An arginine on a long helix of bacterial chorismate mutase sat at the centre of the target site, with an acidic patch to one side and a more hydrophobic stretch to the other. The binder was a 63-residue miniprotein that laid two helices against this surface. Nothing was measured experimentally; all structures and binding effects were computational predictions.

Target sequence: MKHPADCESIEDVREAIDALDREIIYLIGSRARYVEVAAHFKTGEESVRATARQRTMLETRRRWADENGLDPDVIESLYRTLLSYFIDREMQEWRET

Starting binder: SGMTREERVVYYRELAEDNAAFLRRLENRPGAAGSPLLQALIQQAIKHVRLFRSLLAEAEAEQ

Backbone model:
Amino acid sequence: MKHPADCESIEDVREAIDALDREIIYLIGSRARYVEVAAHFKTGEESVRATARQRTMLETRRRWADENGLDPDVIESLYRTLLSYFIDREMQEWRET
Amino acid sequence: SGMTREERVVYYRELAEDNAAFLRRLENRPGAAGSPLLQALIQQAIKHVRLFRSLLAEAEAEQ
């Protein structure tokens, strides 16, 4: 993948963006596997602190968005969509047992 | 799985409240009314609040 300053054509730019997007999707999938494992630990005392940890996590992502020149509300919205997706999926599995 | 009904009720209630707080942040952002992007994010946040309120109601009804 060429650095932005080294791109010489629109094809170079497209190739780099494709590579980045493939990596982003791979990392989201990897993250999802850890989220699934974490669900097994959400019992008792851990369930009481789950939303507080989620709020802390979202505030950290907002800070990272700002550090990278991205709108924190947009990035928080992306992460909230991911959280809603995984929580809804967990509930669907619960209904089927 | 691990959460009791009572734990899920608390969890989903807190998620609904947290998403409602984010919805209010977006609604109060200057220029939101004139921004198609912010309006789209607001609609998404409304759906997240609705999701967690639905999960809460379902957990409450298990008794």

The central arginine was target R80. Each step added mutations to the best design so far, and they were carried forward only where stated. Residues belong to the binder unless introduced as the target's.

Step 1 combined M3L and R25V. Loop residue M3 had rested on target K42 and S47, while R25, in helix 1, had formed salt bridges with target E59 and E76 beside target R62. In the model, the variant looked like a worse binder than the starting design. L3 kept only target S47, V25 merely grazed target D73, and E7 lost its contacts too. Giving up the salt bridges was one plausible cost.

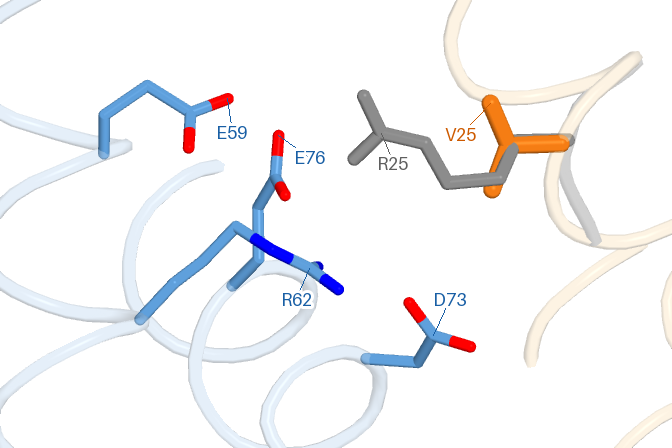
R25V near target E59, R62, D73 and E76, with the old side chain gray, the new one orange and target residues blue. These views use one predicted model apiece and draw its polar contacts as dashes; a bond that most other predictions lack is treated as absent in the text.

Step 2 tried G2N and F52Y. G2 had brushed target T43, and F52, in helix 2, had lain against target S84 and I87. Binding rose, per the model, and both mutations were kept. N2 hydrogen-bonded to the backbone of target H40 and leaned on target T43, while Y52 preserved the ring's packing. The added loop anchor may have helped, though neither mutation was tested alone.

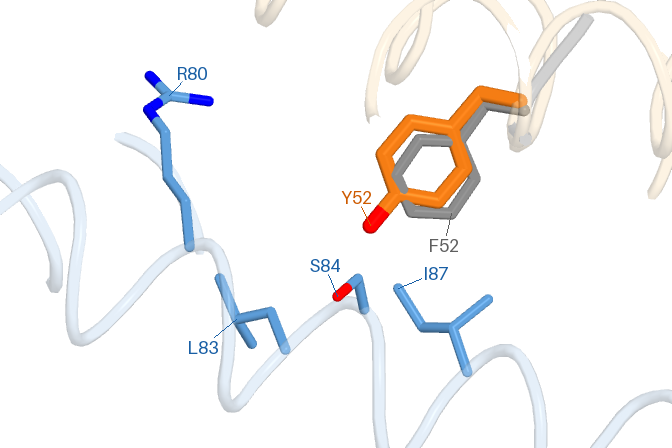
F52Y beside target R80, L83, S84 and I87.

Step 3 made D18K and N19A in helix 1. D18 had formed salt bridges with target R55 and R80, and N19 had hydrogen-bonded to the latter. The binder bearing both was predicted to underperform the best design so far by a wide margin. It could not be placed reliably on the target. A lysine facing two arginines, with the neighbouring hydrogen bond removed, was probably a poor match.

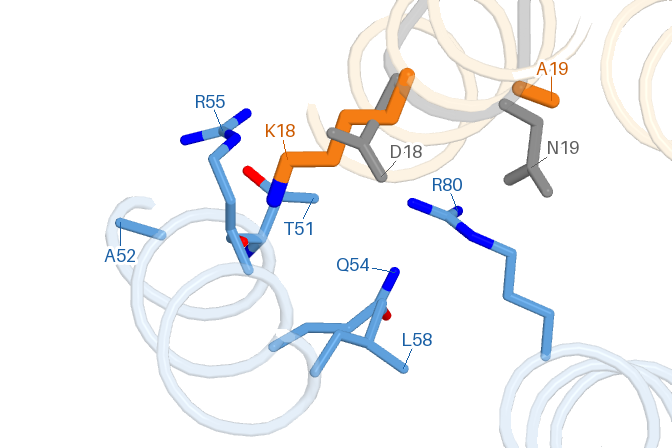
D18K and N19A laid onto the earlier design's pose, near target Q54, R55 and R80.

Step 4 paired F22M with R29Q. The F22 ring had sat against target E76, S77 and R80, and loop residue R29 had made salt bridges with target D71 and D73. The variant was expected to bind far more weakly than the best design so far. Its pose was uncertain, but losing both a flat ring and a complementary charge could have loosened this end.

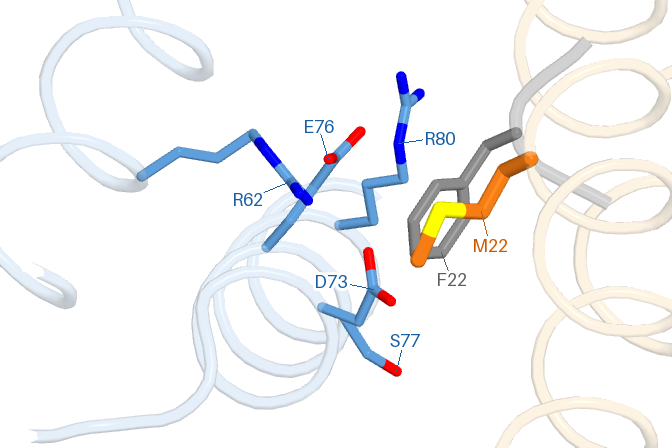
F22M among target D73, E76, S77 and R80.

Step 5 introduced D18E and F22Y, lengthening the acid between target R55 and R80 and adding a hydroxyl to the ring on target E76, S77 and R80. As a result, predicted affinity was lost. E18 scarcely met either arginine, and Y22 traded packing on target S77 for a hydrogen bond to the backbone of target D73. The salt bridges seemed to depend on length as well as charge.

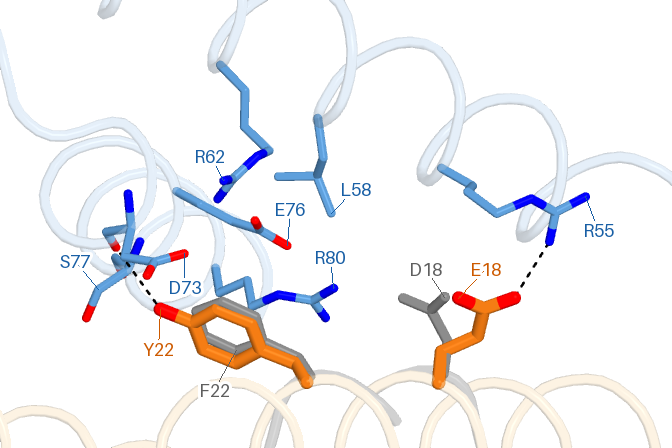
F22Y and D18E with target R55, D73, E76, S77 and R80.

Step 6 brought E7F and F22V. E7 had touched target S47 and hydrogen-bonded to the backbone of target G44; F22 had covered target E76, S77 and R80. The modelled variant looked like a much worse binder than the best design so far. F7 lay on target E46 and S47 without the hydrogen bond. V22 reached only target R80, which lost its bridge to D18, so valine may have been too small to hold that arginine in place.

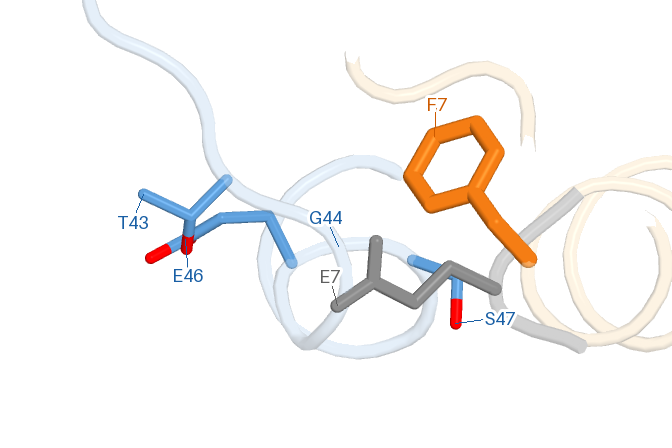
E7F near target T43, G44, E46 and S47.

Step 7 tried L26V and E62F, where L26 had rested on target D73 and E62, at the end of helix 2, on target W94. Binding dropped, per the model. V26 hardly reached its partner, and F62 found no lasting contact. Shorter reach at one position and lost packing at the other could each have contributed.

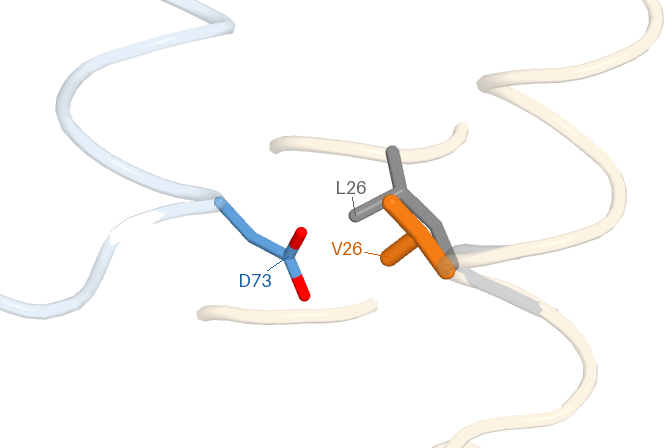
L26V beside target D73.

Step 8 combined L15N and F22H. L15 had lain against target T51 and I87, and F22 against target E76, S77 and R80. In the prediction, the binder bearing them greatly underperformed the best design so far. N15 hydrogen-bonded to target Q54 and H22 to target S77, but D18 lost its bridge to target R80. The new polar contacts apparently did not replace hydrophobic packing.

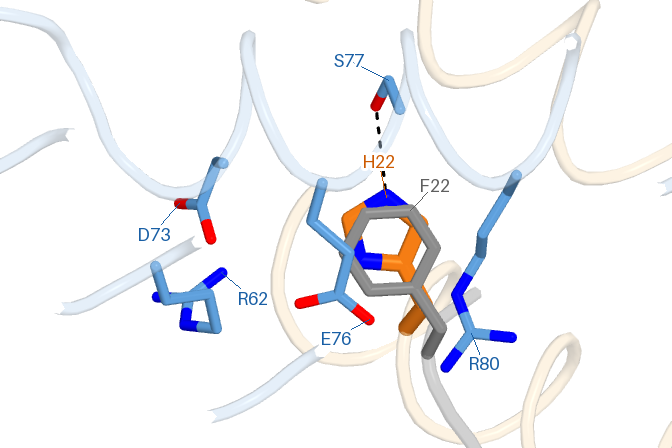
F22H among target D73, E76, S77 and R80.

Step 9 made N2K and R25E. N2 had contacted target T43 and the backbone of target H40, while R25 had paired with target E76, close to the like charge of target R62. Weaker binding was expected than for the best design so far. K2 had no stable partner, and E25 put a negative charge beside target E76, probably turning attraction into repulsion.

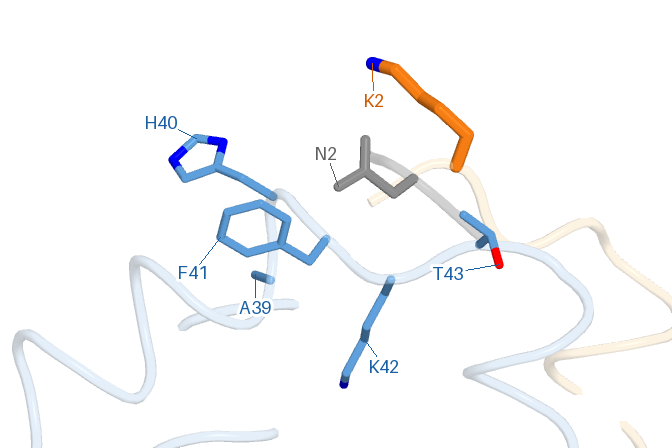
N2K near target H40, K42 and T43.

Step 10 paired R8S with L15Y. R8 had leaned on target W94, and L15 on target T51 and I87. With these mutations, much predicted affinity was lost. S8 held no contact, and Y15 turned to target Q54, packing and hydrogen-bonding there. Tyrosine may have been too bulky for the leucine's place, although shortening R8 could also have mattered.

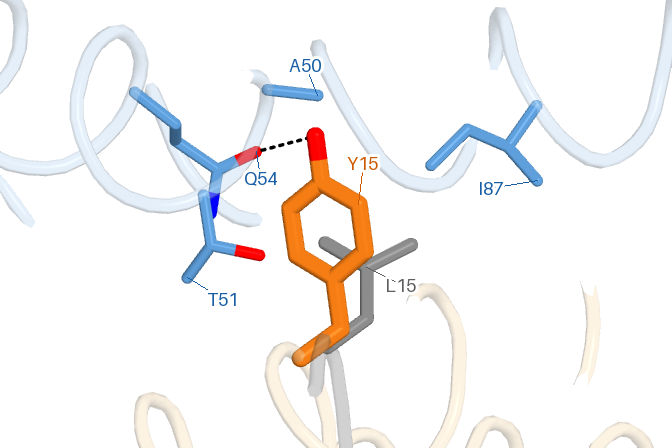
L15Y with target A50, T51, Q54 and I87.

Step 11 introduced N2W and D18W, replacing the asparagine bonded to the backbone of target H40 and the aspartate bridging target R55 and R80. Computationally, the variant looked like a far worse binder than the best design so far. No dependable binding pose emerged. A large neutral ring at position 18 presumably left the arginines without their counter-charge.

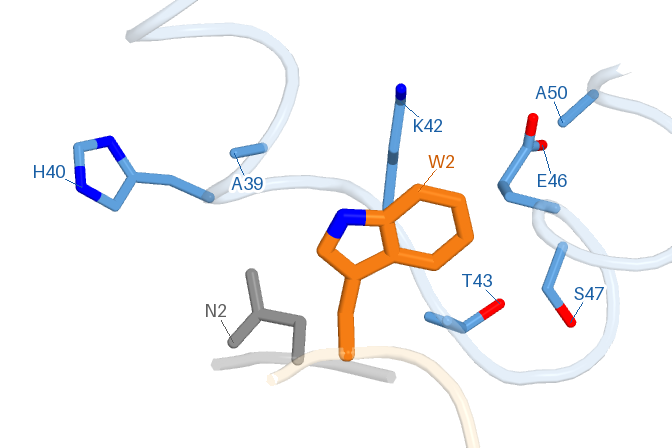
N2W near target H40, K42, T43 and S47.

Step 12 tried Y11I and F22L. Y11 had covered target A50 and T51, and F22 target E76, S77 and R80. Binding fell sharply, per the model. The complex was too uncertain for contacts to be read, but smaller, branched side chains may not have filled the space of the two rings.

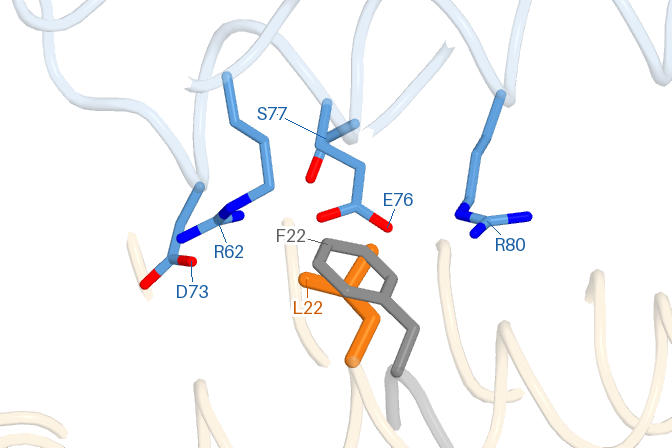
F22L among target D73, E76, S77 and R80.

Step 13 combined Y12F and H48N. Y12 had only skimmed target I87 and M91; H48 had lain on target R80 and T81 and hydrogen-bonded to target S84. The binder bearing them was predicted to outperform the best design so far, and both were kept. F12 settled on target M91, and N48 hydrogen-bonded to target T81 and S84. A nonpolar ring plausibly suited the methionine, and a compact amide the two hydroxyls, though their contributions were not separated.

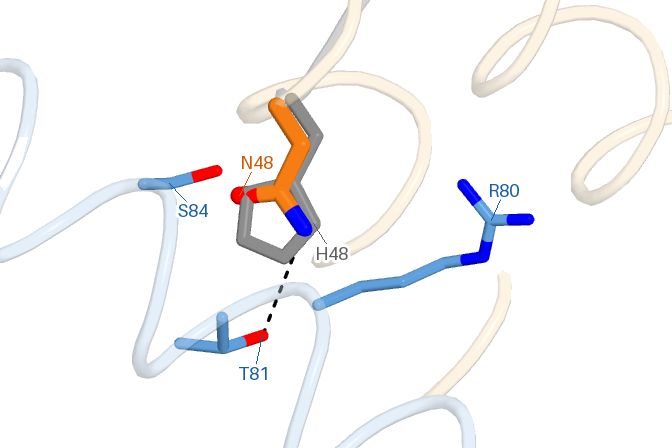
H48N beside target R80, T81 and S84.

Step 14 made L38T and Q43R in helix 2, where neither residue had touched the target consistently. The variant was expected to bind more strongly than the best design so far, and it was carried forward. The new side chains also stayed clear, but M3 regained target S47, R29 packed against target D73, and L37 met target V74. Direct contacts did not explain the gain; a small shift in the binder's seating was possible.

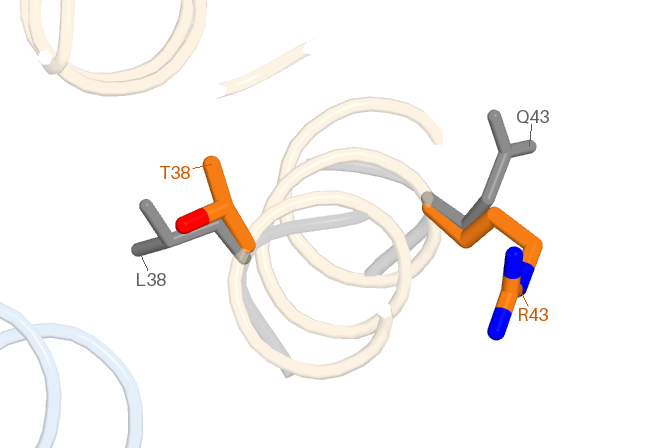
L38T and Q43R, with no target residue close enough to draw.

Step 15 paired D18E with Y52V. D18 had bridged target R55 and R80, while Y52 had rested on target S84 and I87, by now hydrogen-bonding to that serine's side chain and backbone. The result was a large loss of predicted affinity. E18 held only target R55, V52 made no lasting contact, and N48 lost its bond to target S84. Both helices seemed to have loosened near the centre of the site.

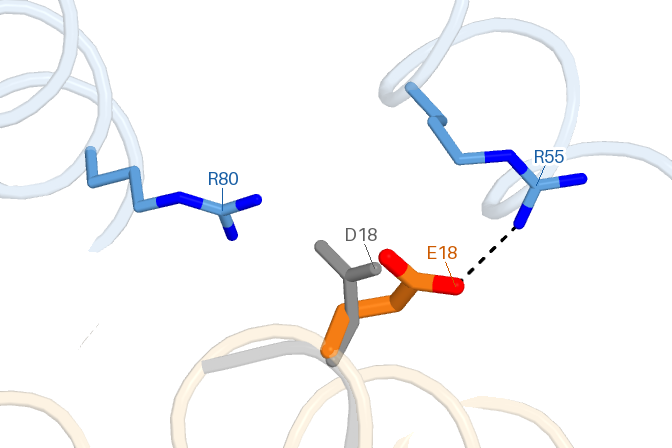
D18E with target R55 and R80.

Step 16 introduced L23A and Q44N. L23 had lacked a regular target partner, and Q44 had rested on target T81. In the model, the variant looked neither better nor worse than the best design so far, which stayed unchanged. N44 gained a hydrogen bond to target T81 while N48 lost its own, possibly an even exchange.

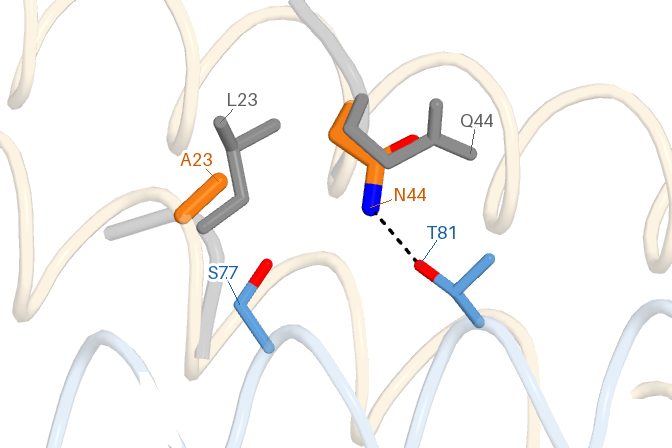
Q44N and L23A with target S77 and T81.

Step 17 tried N28E with Q44N, changing a helix 1 residue without stable target contact and, again, the glutamine on target T81. Binding held steady, per the model, and neither mutation was kept. E28 remained unengaged, and the hydrogen bond to target T81 again passed from N48 to N44, suggesting that the amides competed for one partner.

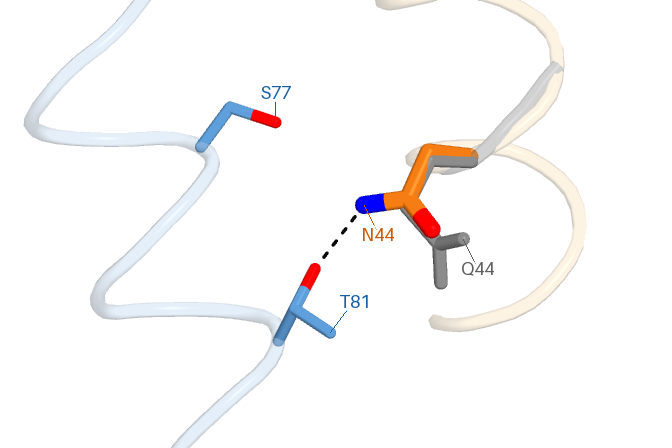
Q44N beside target S77 and T81.

Step 18 combined F12I and L26N, where F12 had lain on target M91 and L26 on target D73. The binder bearing them was predicted to fall far short of the best design so far. I12 still touched the methionine, while N26 only grazed the aspartate. Lost leucine packing would fit step 7 as well, but the contacts did not fully explain so large a drop.

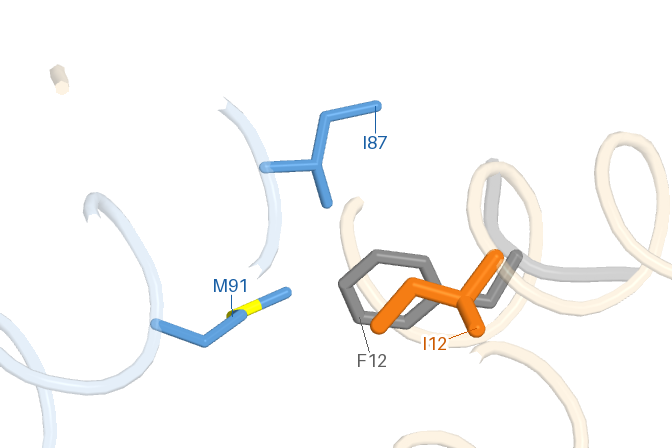
F12I beside target I87 and M91.

Step 19 made M3S and F22Q. M3 had touched target S47, and F22 had spanned target E76, S77 and R80. The variant was expected to bind much more weakly than the best design so far. S3 lost its contact, and Q22 kept only target R80. A flexible polar chain probably could not supply the ring's broad surface.

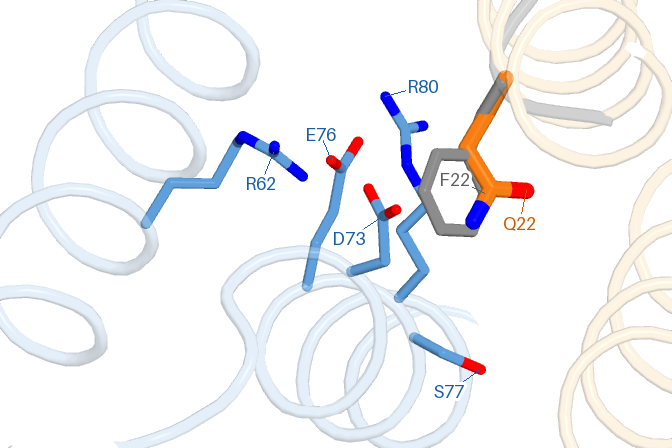
F22Q among target D73, E76, S77 and R80.

The best design overall came from step 14. It carried G2N, Y12F, L38T, Q43R, H48N and F52Y, had a confidently modelled interface, and was predicted to bind far better than the start.

Final binder: SNMTREERVVYFRELAEDNAAFLRRLENRPGAAGSPLTQALIRQAIKNVRLYRSLLAEAEAEQ

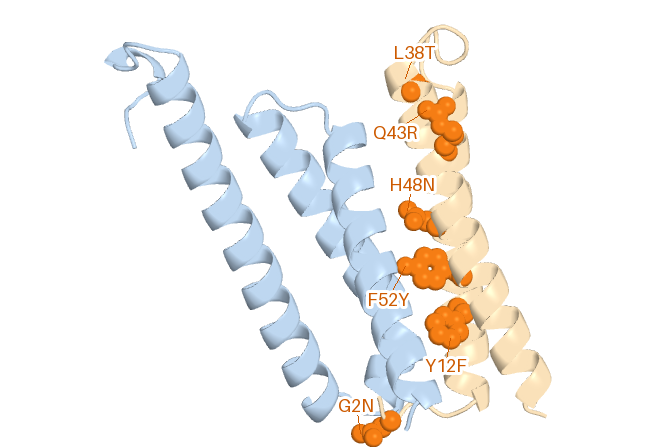
The whole final complex, with the target pale blue, the binder pale orange and side chains that differ from the start as orange spheres.

The predictions favored a binder built around target R80, with aspartate at position 18 bridging it and target R55, asparagine at 19 hydrogen-bonding to it, and phenylalanine at 22 lying against it. R25 and R29 matched the acidic patch of target E76, D71 and D73, with L26 packed alongside. On helix 2, the favored residues were a small amide at 48 for target T81 and S84, and tyrosine at 52 for target S84 and I87. Y11 and L15 supplied packing on target T51, as did F12 and L55 on target M91.

Because mutations came in pairs, each preference remained an inference. The predictions argued against lengthening, enlarging or reversing the charge of D18, replacing F22 even with another ring, removing the positive charges at 25 and 29, swapping out the leucines at 15 and 26, or exchanging the rings at 11, 12 and 52 for branched side chains.